Mutating a nanobody against an AraC-like DNA-binding protein

The target was an AraC-like DNA-binding protein from Luteibacter.

Target sequence: MNESRLPPWARERLQRFIDAHLGRRLAISELASSIGYSESYFFRAFKASFGSTPHAYVLTRRLERACELMLATDDALSDIAVRCGLADQAHFTRRFRRAFDTPPGEWRRRERAVTFPP

Starting nanobody, numbered sequentially along the chain: QVQLVETGGGLVQAGGSLRLSCAASGNTRYYNQRGWYRQAPGKQRELVAAIDSGGSTTYADSVQGRFTISRDNAKNAVYLQMNSLTPEDTAVYFCNALFVLKDETDFALNYWGQGTQVTVSS

Computed backbone of the complex, before any changes:
């Protein structure tokens, strides 16, 4: 059962808005405005509904998108970091190591050898 | 945004077996944990089995020894082999995928499938 502080339409709208704009700066005020909430109420409702702060959620989605691009394209890691709205390759690498316990370049090489059957 | 689809549910007699499959629309092998949950009528959704990226598994006490979770990273799929089924296993079964940020104090981005019905008749 999905009894969140945000109604389903607001959760869906936030998810679509965030996914459409991962590659650029996303201010908390923009997220709150997209569903018609004040910033203070938004922060609490978001955490109650998504289980994290908006910042943590957005970072997680950015890293997830970076993983997709590393497997789907031959783009350089620096380009992928920028496309996903991460500050630079150094920031991307630091966050990636924390999440995956391996550098993104090594991870990419290893995963592509397994993932590319077609 | 990944989508998860469960298959393999259905009606089975007590003592029988079913194998559930969870396919993903995108690559989920980089997710830290995959799992199966179930929800019986009038009950809360409960963990059935989980498998982490290193292959370590966790099971609910009620299914230990009867159910086996496994993953096939090449096929981007997770399975639940269910043996020795009883009517108490009747539920909607959901798979999930967790993407965890270690430095965010156990936060996990959690994706769910739509669920598949498993009905065990006596």
């Amino acid at each position: 059962m999905n009894e969140s502080r945000l109604p389903p339409w607001a959760r869906e709208r936030l998810q679509r808005f965030i996914d459409a704009h991962l590659g650029r700066r996303l201010a908390i005020s923009e997220l709150a405005s997209s569903i018609g909430y004040s910033e203070s109420y938004f922060f609490r409702a978001f955490k109650a509904s998504f289980g994290s702060t908006p910042h943590a959620y957005v970072l997680t989605r950015r890293l997830e998108r970076a993983c997709e691009l590393m497997l789907a394209t031959d783009d350089a890691l620096s380009d992928i970091a920028v496309r996903c709205g991460l500050a630079d390759q150094a920031h991307f690498t630091r966050r990636f190591r924390r999440a995956f316990d391996t550098p993104p370049g090594e991870w990419r090489r290893r995963e592509r050898a397994v993932t590319f059957p077609p | 945004q990944v989508q998860l689809v469960e298959t393999g549910g259905g009606l089975v007699q007590a003592g029988g077996s079913l194998r559930l499959s969870c396919a993903a629309s995108g690559n989920t092998r980089y997710y830290n944990q995959r799992g199966w949950y179930r929800q019986a009528p009038g009950k809360q959704r409960e963990l059935v089995a989980a498998i982490d990226s290193g292959g370590s598994t966790t099971y609910a006490d009620s299914v230990q020894g009867r159910f086996t979770i496994s993953r096939d990273n090449a096929k981007n799929a997770v399975y639940l082999q269910m043996n020795s089924l009883t009517p108490e296993d009747t539920a909607v079964y959901f798979c999930n995928a967790l993407f965890v940020l270690k430095d965010e104090t156990d936060f996990a981005l959690n994706y769910w499938g739509q669920g598949t019905q498993v009905t065990v008749s006596s």

All structures and binding outcomes described here were computed by a model, and none was measured.

The first candidate, F107D in CDR3, probably bound less strongly than the starting nanobody, according to the prediction. The phenylalanine had rested against target G51, S52, Y57 and T60, whereas the aspartate variant could not be placed reliably. A small, charged group was presumably a poor substitute for a broad ring on this surface. The starting nanobody remained the parent sequence.

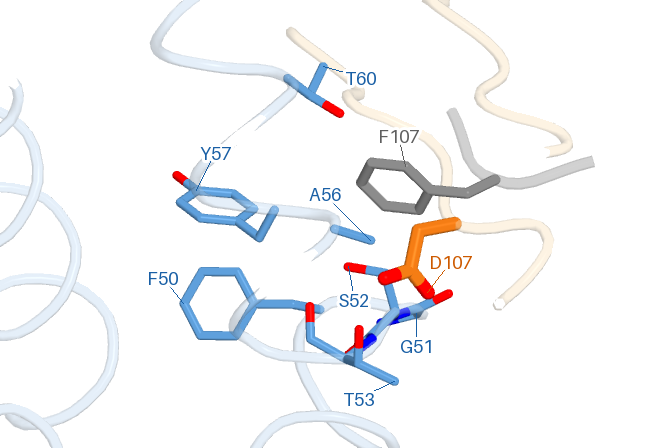
F107D overlaid on the parent's pose, with the old side chain in gray, the new one in orange and target residues, including G51, S52, Y57 and T60, in blue. The close-ups each come from a single predicted structure, whose polar contacts are dashed; the text counts only contacts that most of the models share.

Per the model, binding moved sharply upward after D103S in CDR3. The aspartate had formed salt bridges with target R95 and R98, while serine only grazed target R98 and A99. Elsewhere, binder Y30, F99 and L101 gained packing against target L71, C67 and L63, respectively. Binder Y30 lost contact with target E64 and F100, and binder N32 lost its hydrogen bond to the backbone of target A99. Giving up the salt bridges may have let the loops settle against more hydrophobic surface. D103S entered the parent sequence.

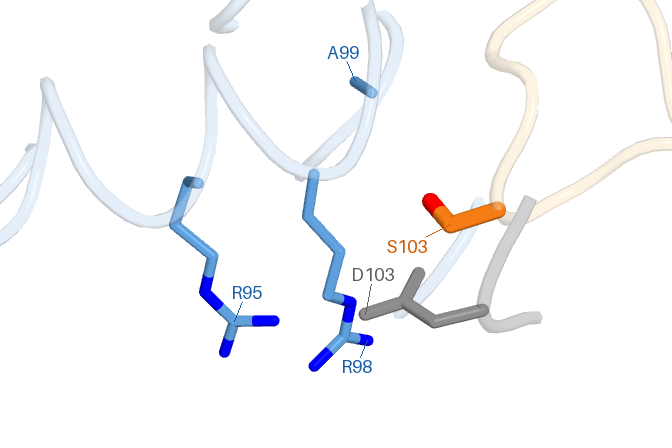
D103S beside target R95, R98 and A99.

The R29W candidate, mutated in CDR1, was predicted to lose affinity and was dropped. Arginine had lain against target V114, while tryptophan met target L71 and T115 and hydrogen-bonded to the latter. These new contacts did not explain the loss, though removing a positive charge near target E111 may have contributed.

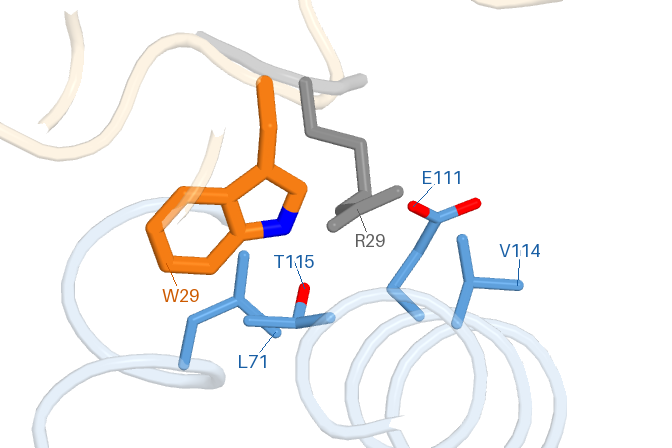
R29W with target L71, E111, V114 and T115.

The T105P candidate in CDR3 was expected to bind more strongly. Neither threonine nor proline kept a lasting contact with the target, but two interactions of the starting nanobody returned: the salt bridge from binder R29 to target E111 and the packing of binder E104 against target A56. Proline restricts the backbone and may have steadied a useful loop shape. T105P joined D103S in the parent sequence.

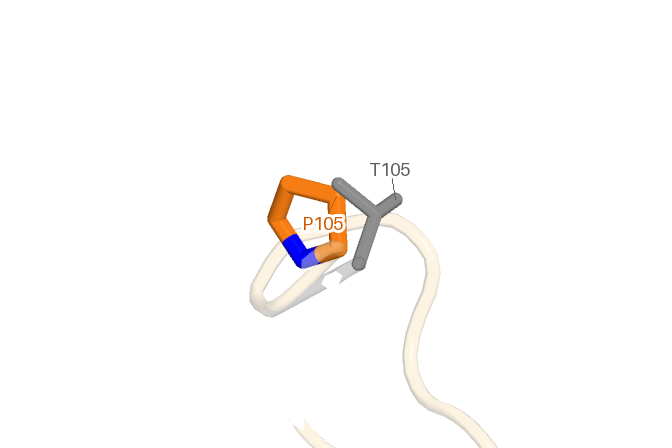
T105P, with no target residue near enough to be drawn.

Modelled binding fell steeply after L101P, also in CDR3. Leucine had reached target L59, T60, L63, A99 and F100, and proline retained only T60 and A99. This largely hydrophobic patch seemed to need the longer side chain, and proline may also have distorted the loop. The parent sequence kept its leucine.

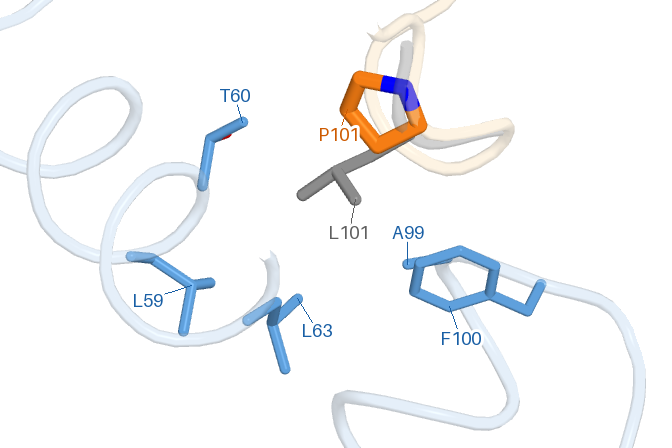
L101P among target L59, T60, L63, A99 and F100.

The CDR3 candidate E104R was predicted to lose much of its affinity and was set aside. Glutamate had sat against target A56, and with arginine the model found no dependable arrangement of the complex. In the starting nanobody this glutamate had also paired with target R95, so reversing its charge may have introduced repulsion.

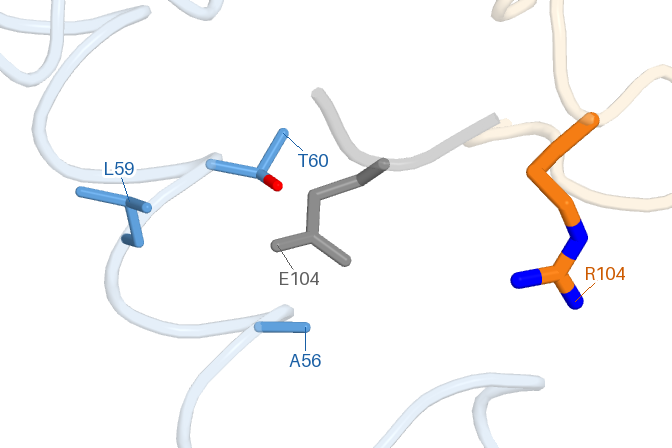
E104R overlaid on the parent's pose, near target A56, L59 and T60.

The Y31R candidate in CDR1 probably bound far less strongly, by the model's estimate, and was discarded. Tyrosine had both hydrogen-bonded to target E64 and leaned against it, while the variant's placement was uncertain. An arginine might seem a natural partner for glutamate, but opposite charge apparently could not replace the shape and bonding geometry of the tyrosine.

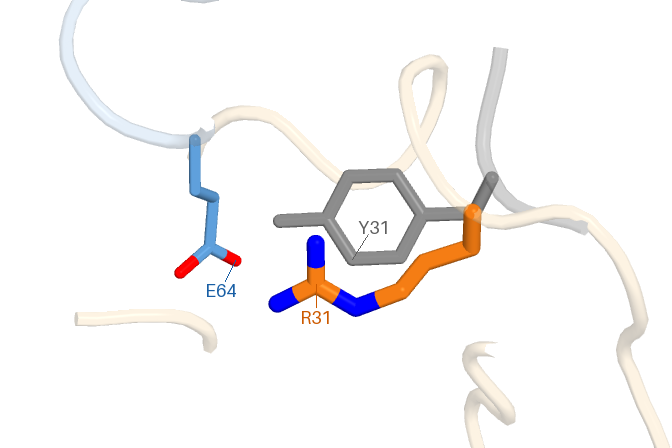
Y31R overlaid on the parent's pose, beside target E64.

Computed binding moved downward after Y111L in CDR3. This tyrosine had also supplied a hydrogen bond and packing to target E64, whereas leucine made no stable contact. Binder Y30 picked up both kinds of interaction with E64 and touched target E68, while binder Q1 lost its hold on target D19. The new contacts apparently did not make up for the losses, and the parent sequence kept Y111.

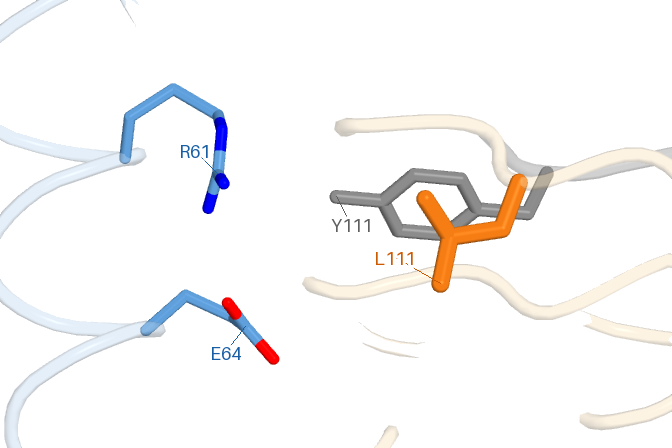
Y111L with target R61 and E64.

The V100K candidate in CDR3 was predicted to gain affinity. Neither valine nor lysine engaged the target consistently, so the contacts left the gain unexplained. An effect on loop shape or longer-range electrostatics was possible. V100K was carried forward in the parent sequence with D103S and T105P.

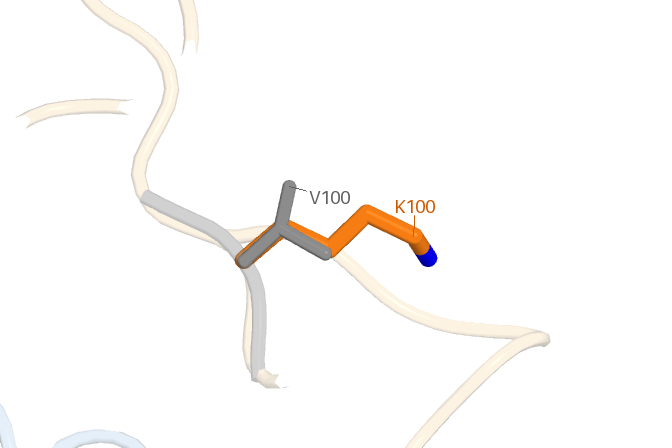
V100K, with no target residue within drawing range.

The F99E candidate, at the neighboring CDR3 position, was expected to bind far less strongly than the new parent sequence and was rejected. Phenylalanine had nestled against target T60, E64 and F100, and the glutamate variant gave no trustworthy pose. The mutation probably both removed aromatic packing and put a negative charge next to that of target E64.

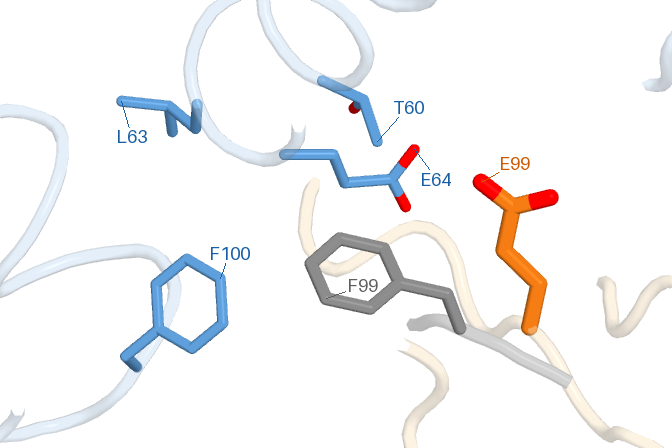
F99E among target T60, L63, E64 and F100.

After F99Y, modelled binding dropped far below that of the parent sequence, and the mutation was left out. Tyrosine adds only a hydroxyl to the ring that had lain against target T60, E64 and F100, yet the model could no longer position the nanobody with confidence. The site may have offered neither room nor a suitable hydrogen-bonding partner for that extra polar group.

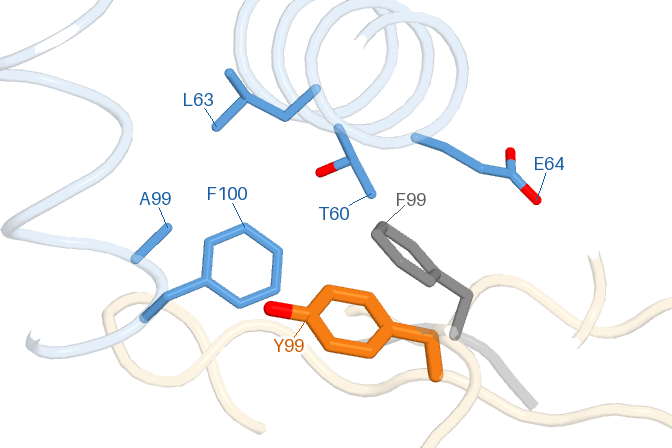
F99Y overlaid on the parent's pose, among target T60, L63, E64, A99 and F100.

The F107N candidate was predicted to lose affinity. In place of the ring's packing against target S52, Y57 and T60, asparagine touched S52 and hydrogen-bonded to S52, T60 and the backbone of target A56. A backbone hydrogen bond between binder K102 and target A99 also disappeared. Polar groups must shed water to bond with each other, so the new bonds may have been worth less than the packed ring. As with F107D, the parent sequence was unchanged.

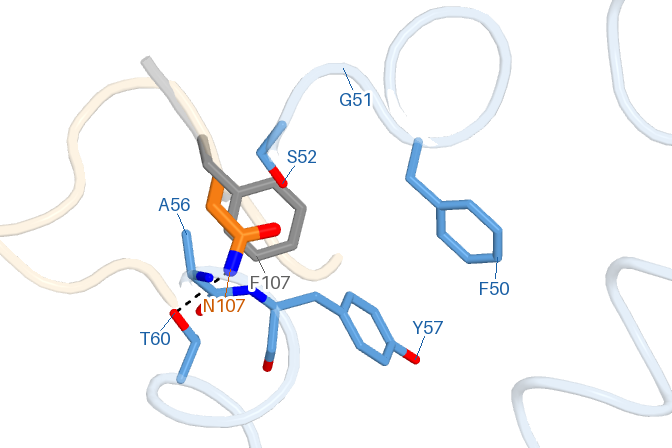
F107N with target S52, A56, Y57 and T60.

The F99V candidate probably bound much less strongly, according to the model, and was not kept. Where phenylalanine had spanned target T60, E64 and F100, valine left the arrangement of the complex in doubt. Valine is nonpolar but short and branched, which suggested that hydrophobic character was insufficient without the reach and flat face of the ring.

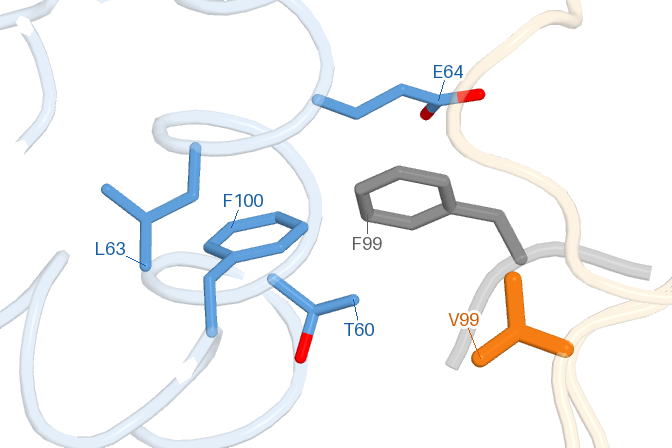
F99V overlaid on the parent's pose, near target T60, L63, E64 and F100.

With F99W, computed binding moved sharply downward. Tryptophan preserved the contacts with target E64 and F100 and reached target C67, but gave up target T60. Its larger double ring could be accommodated, though perhaps only in a position that fitted the site less well. The parent sequence retained phenylalanine.

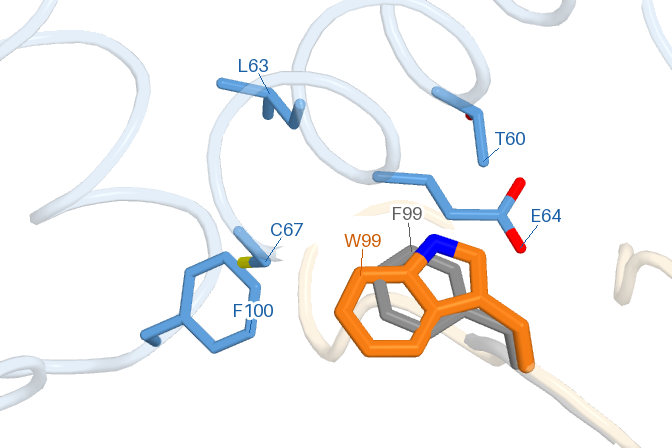
F99W among target T60, L63, E64, C67 and F100.

The F99H candidate was expected to lose a great deal of affinity and was passed over. No reliable structure emerged to show whether histidine could maintain the packing against target T60, E64 and F100. Its ring is flat like that of phenylalanine, but smaller and more polar, and both differences may have counted against it.

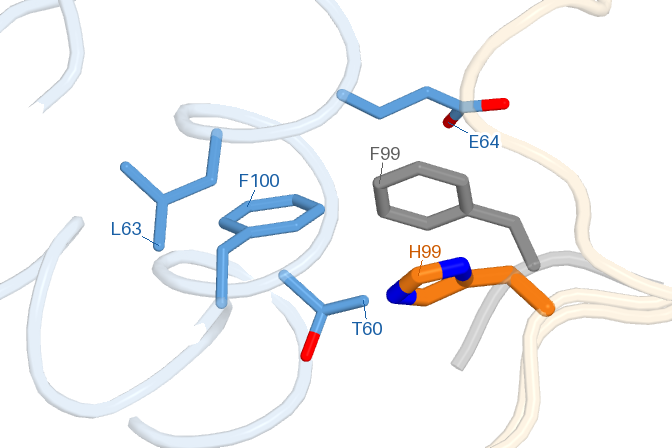
F99H overlaid on the parent's pose, beside target T60, L63, E64 and F100.

The Y31H candidate in CDR1 was predicted to bind less strongly. Histidine kept the hydrogen bond to target E64 but lacked the tyrosine's packing against it. Binder Y30 gained contact with target E64 and E68, while binder R29 exchanged its salt bridge to target E111 and its contact with V114 for packing against T115. Together with Y31R, this suggested that a hydrogen-bond donor alone could not do the tyrosine's job. Y31 stayed in the parent sequence.

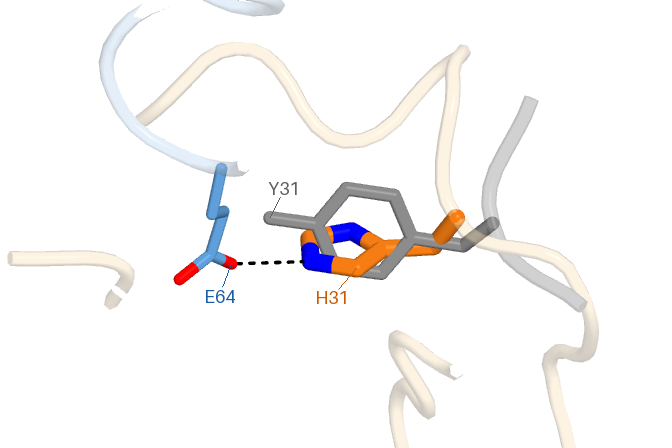
Y31H beside target E64.

Per the model, binding after F99S fell far below that of the parent sequence, so the mutation was discarded. Serine is small and polar, with little surface to offer target T60, E64 and F100, and the variant had no dependable placement. Like the other substitutions here, it pointed to a site suited to the particular size and nonpolar ring of phenylalanine.

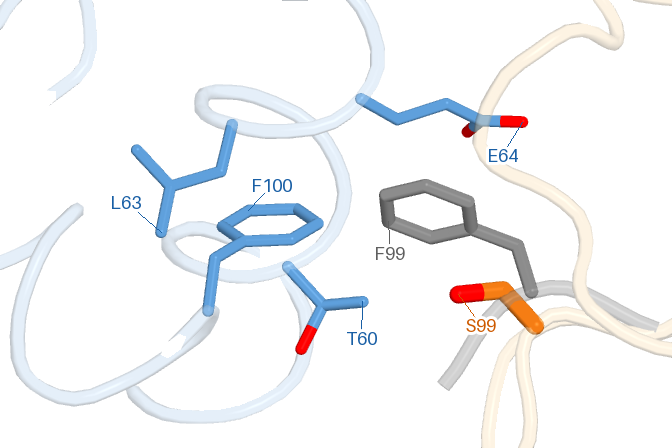
F99S overlaid on the parent's pose, with target T60, L63, E64 and F100.

The best design overall was V100K+D103S+T105P, which was predicted to bind far more strongly than the starting nanobody.

Final sequence: QVQLVETGGGLVQAGGSLRLSCAASGNTRYYNQRGWYRQAPGKQRELVAAIDSGGSTTYADSVQGRFTISRDNAKNAVYLQMNSLTPEDTAVYFCNALFKLKSEPDFALNYWGQGTQVTVSS

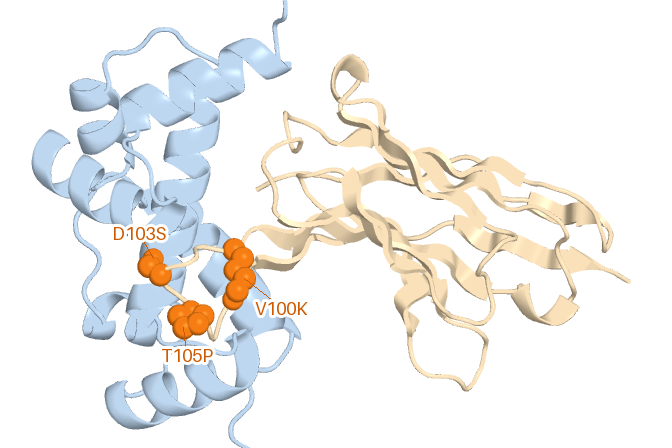
The whole final complex, with the target in pale blue, the nanobody in pale orange and the side chains of V100K+D103S+T105P as orange spheres.

Against this target, the predictions favored a hydrophobic CDR3 core laid over the helix that carries target Y57, L59, T60 and L63. Binder position 99 called for phenylalanine, since every replacement tried, whether smaller, larger or more polar, caused a large predicted loss. Leucine was preferred to proline at binder position 101, and an aromatic ring to small polar groups at 107. Binder L109 also covered this helix, and binder Y30 lay against target C67, L71 and W107, but neither was mutated.

Around that core, the predictions favored tyrosines at binder positions 31 and 111, each packing against and hydrogen-bonding to target E64. They also favored arginine at binder position 29, opposite target E111, and glutamate over arginine at 104. The computed gains all came from CDR3 positions that ended up with little or no direct contact: lysine at 100, a small neutral serine at 103 and proline at 105. The changes to avoid were putting charge or proline into the hydrophobic core and trading a well-seated aromatic ring for extra hydrogen bonds or a seemingly complementary charge.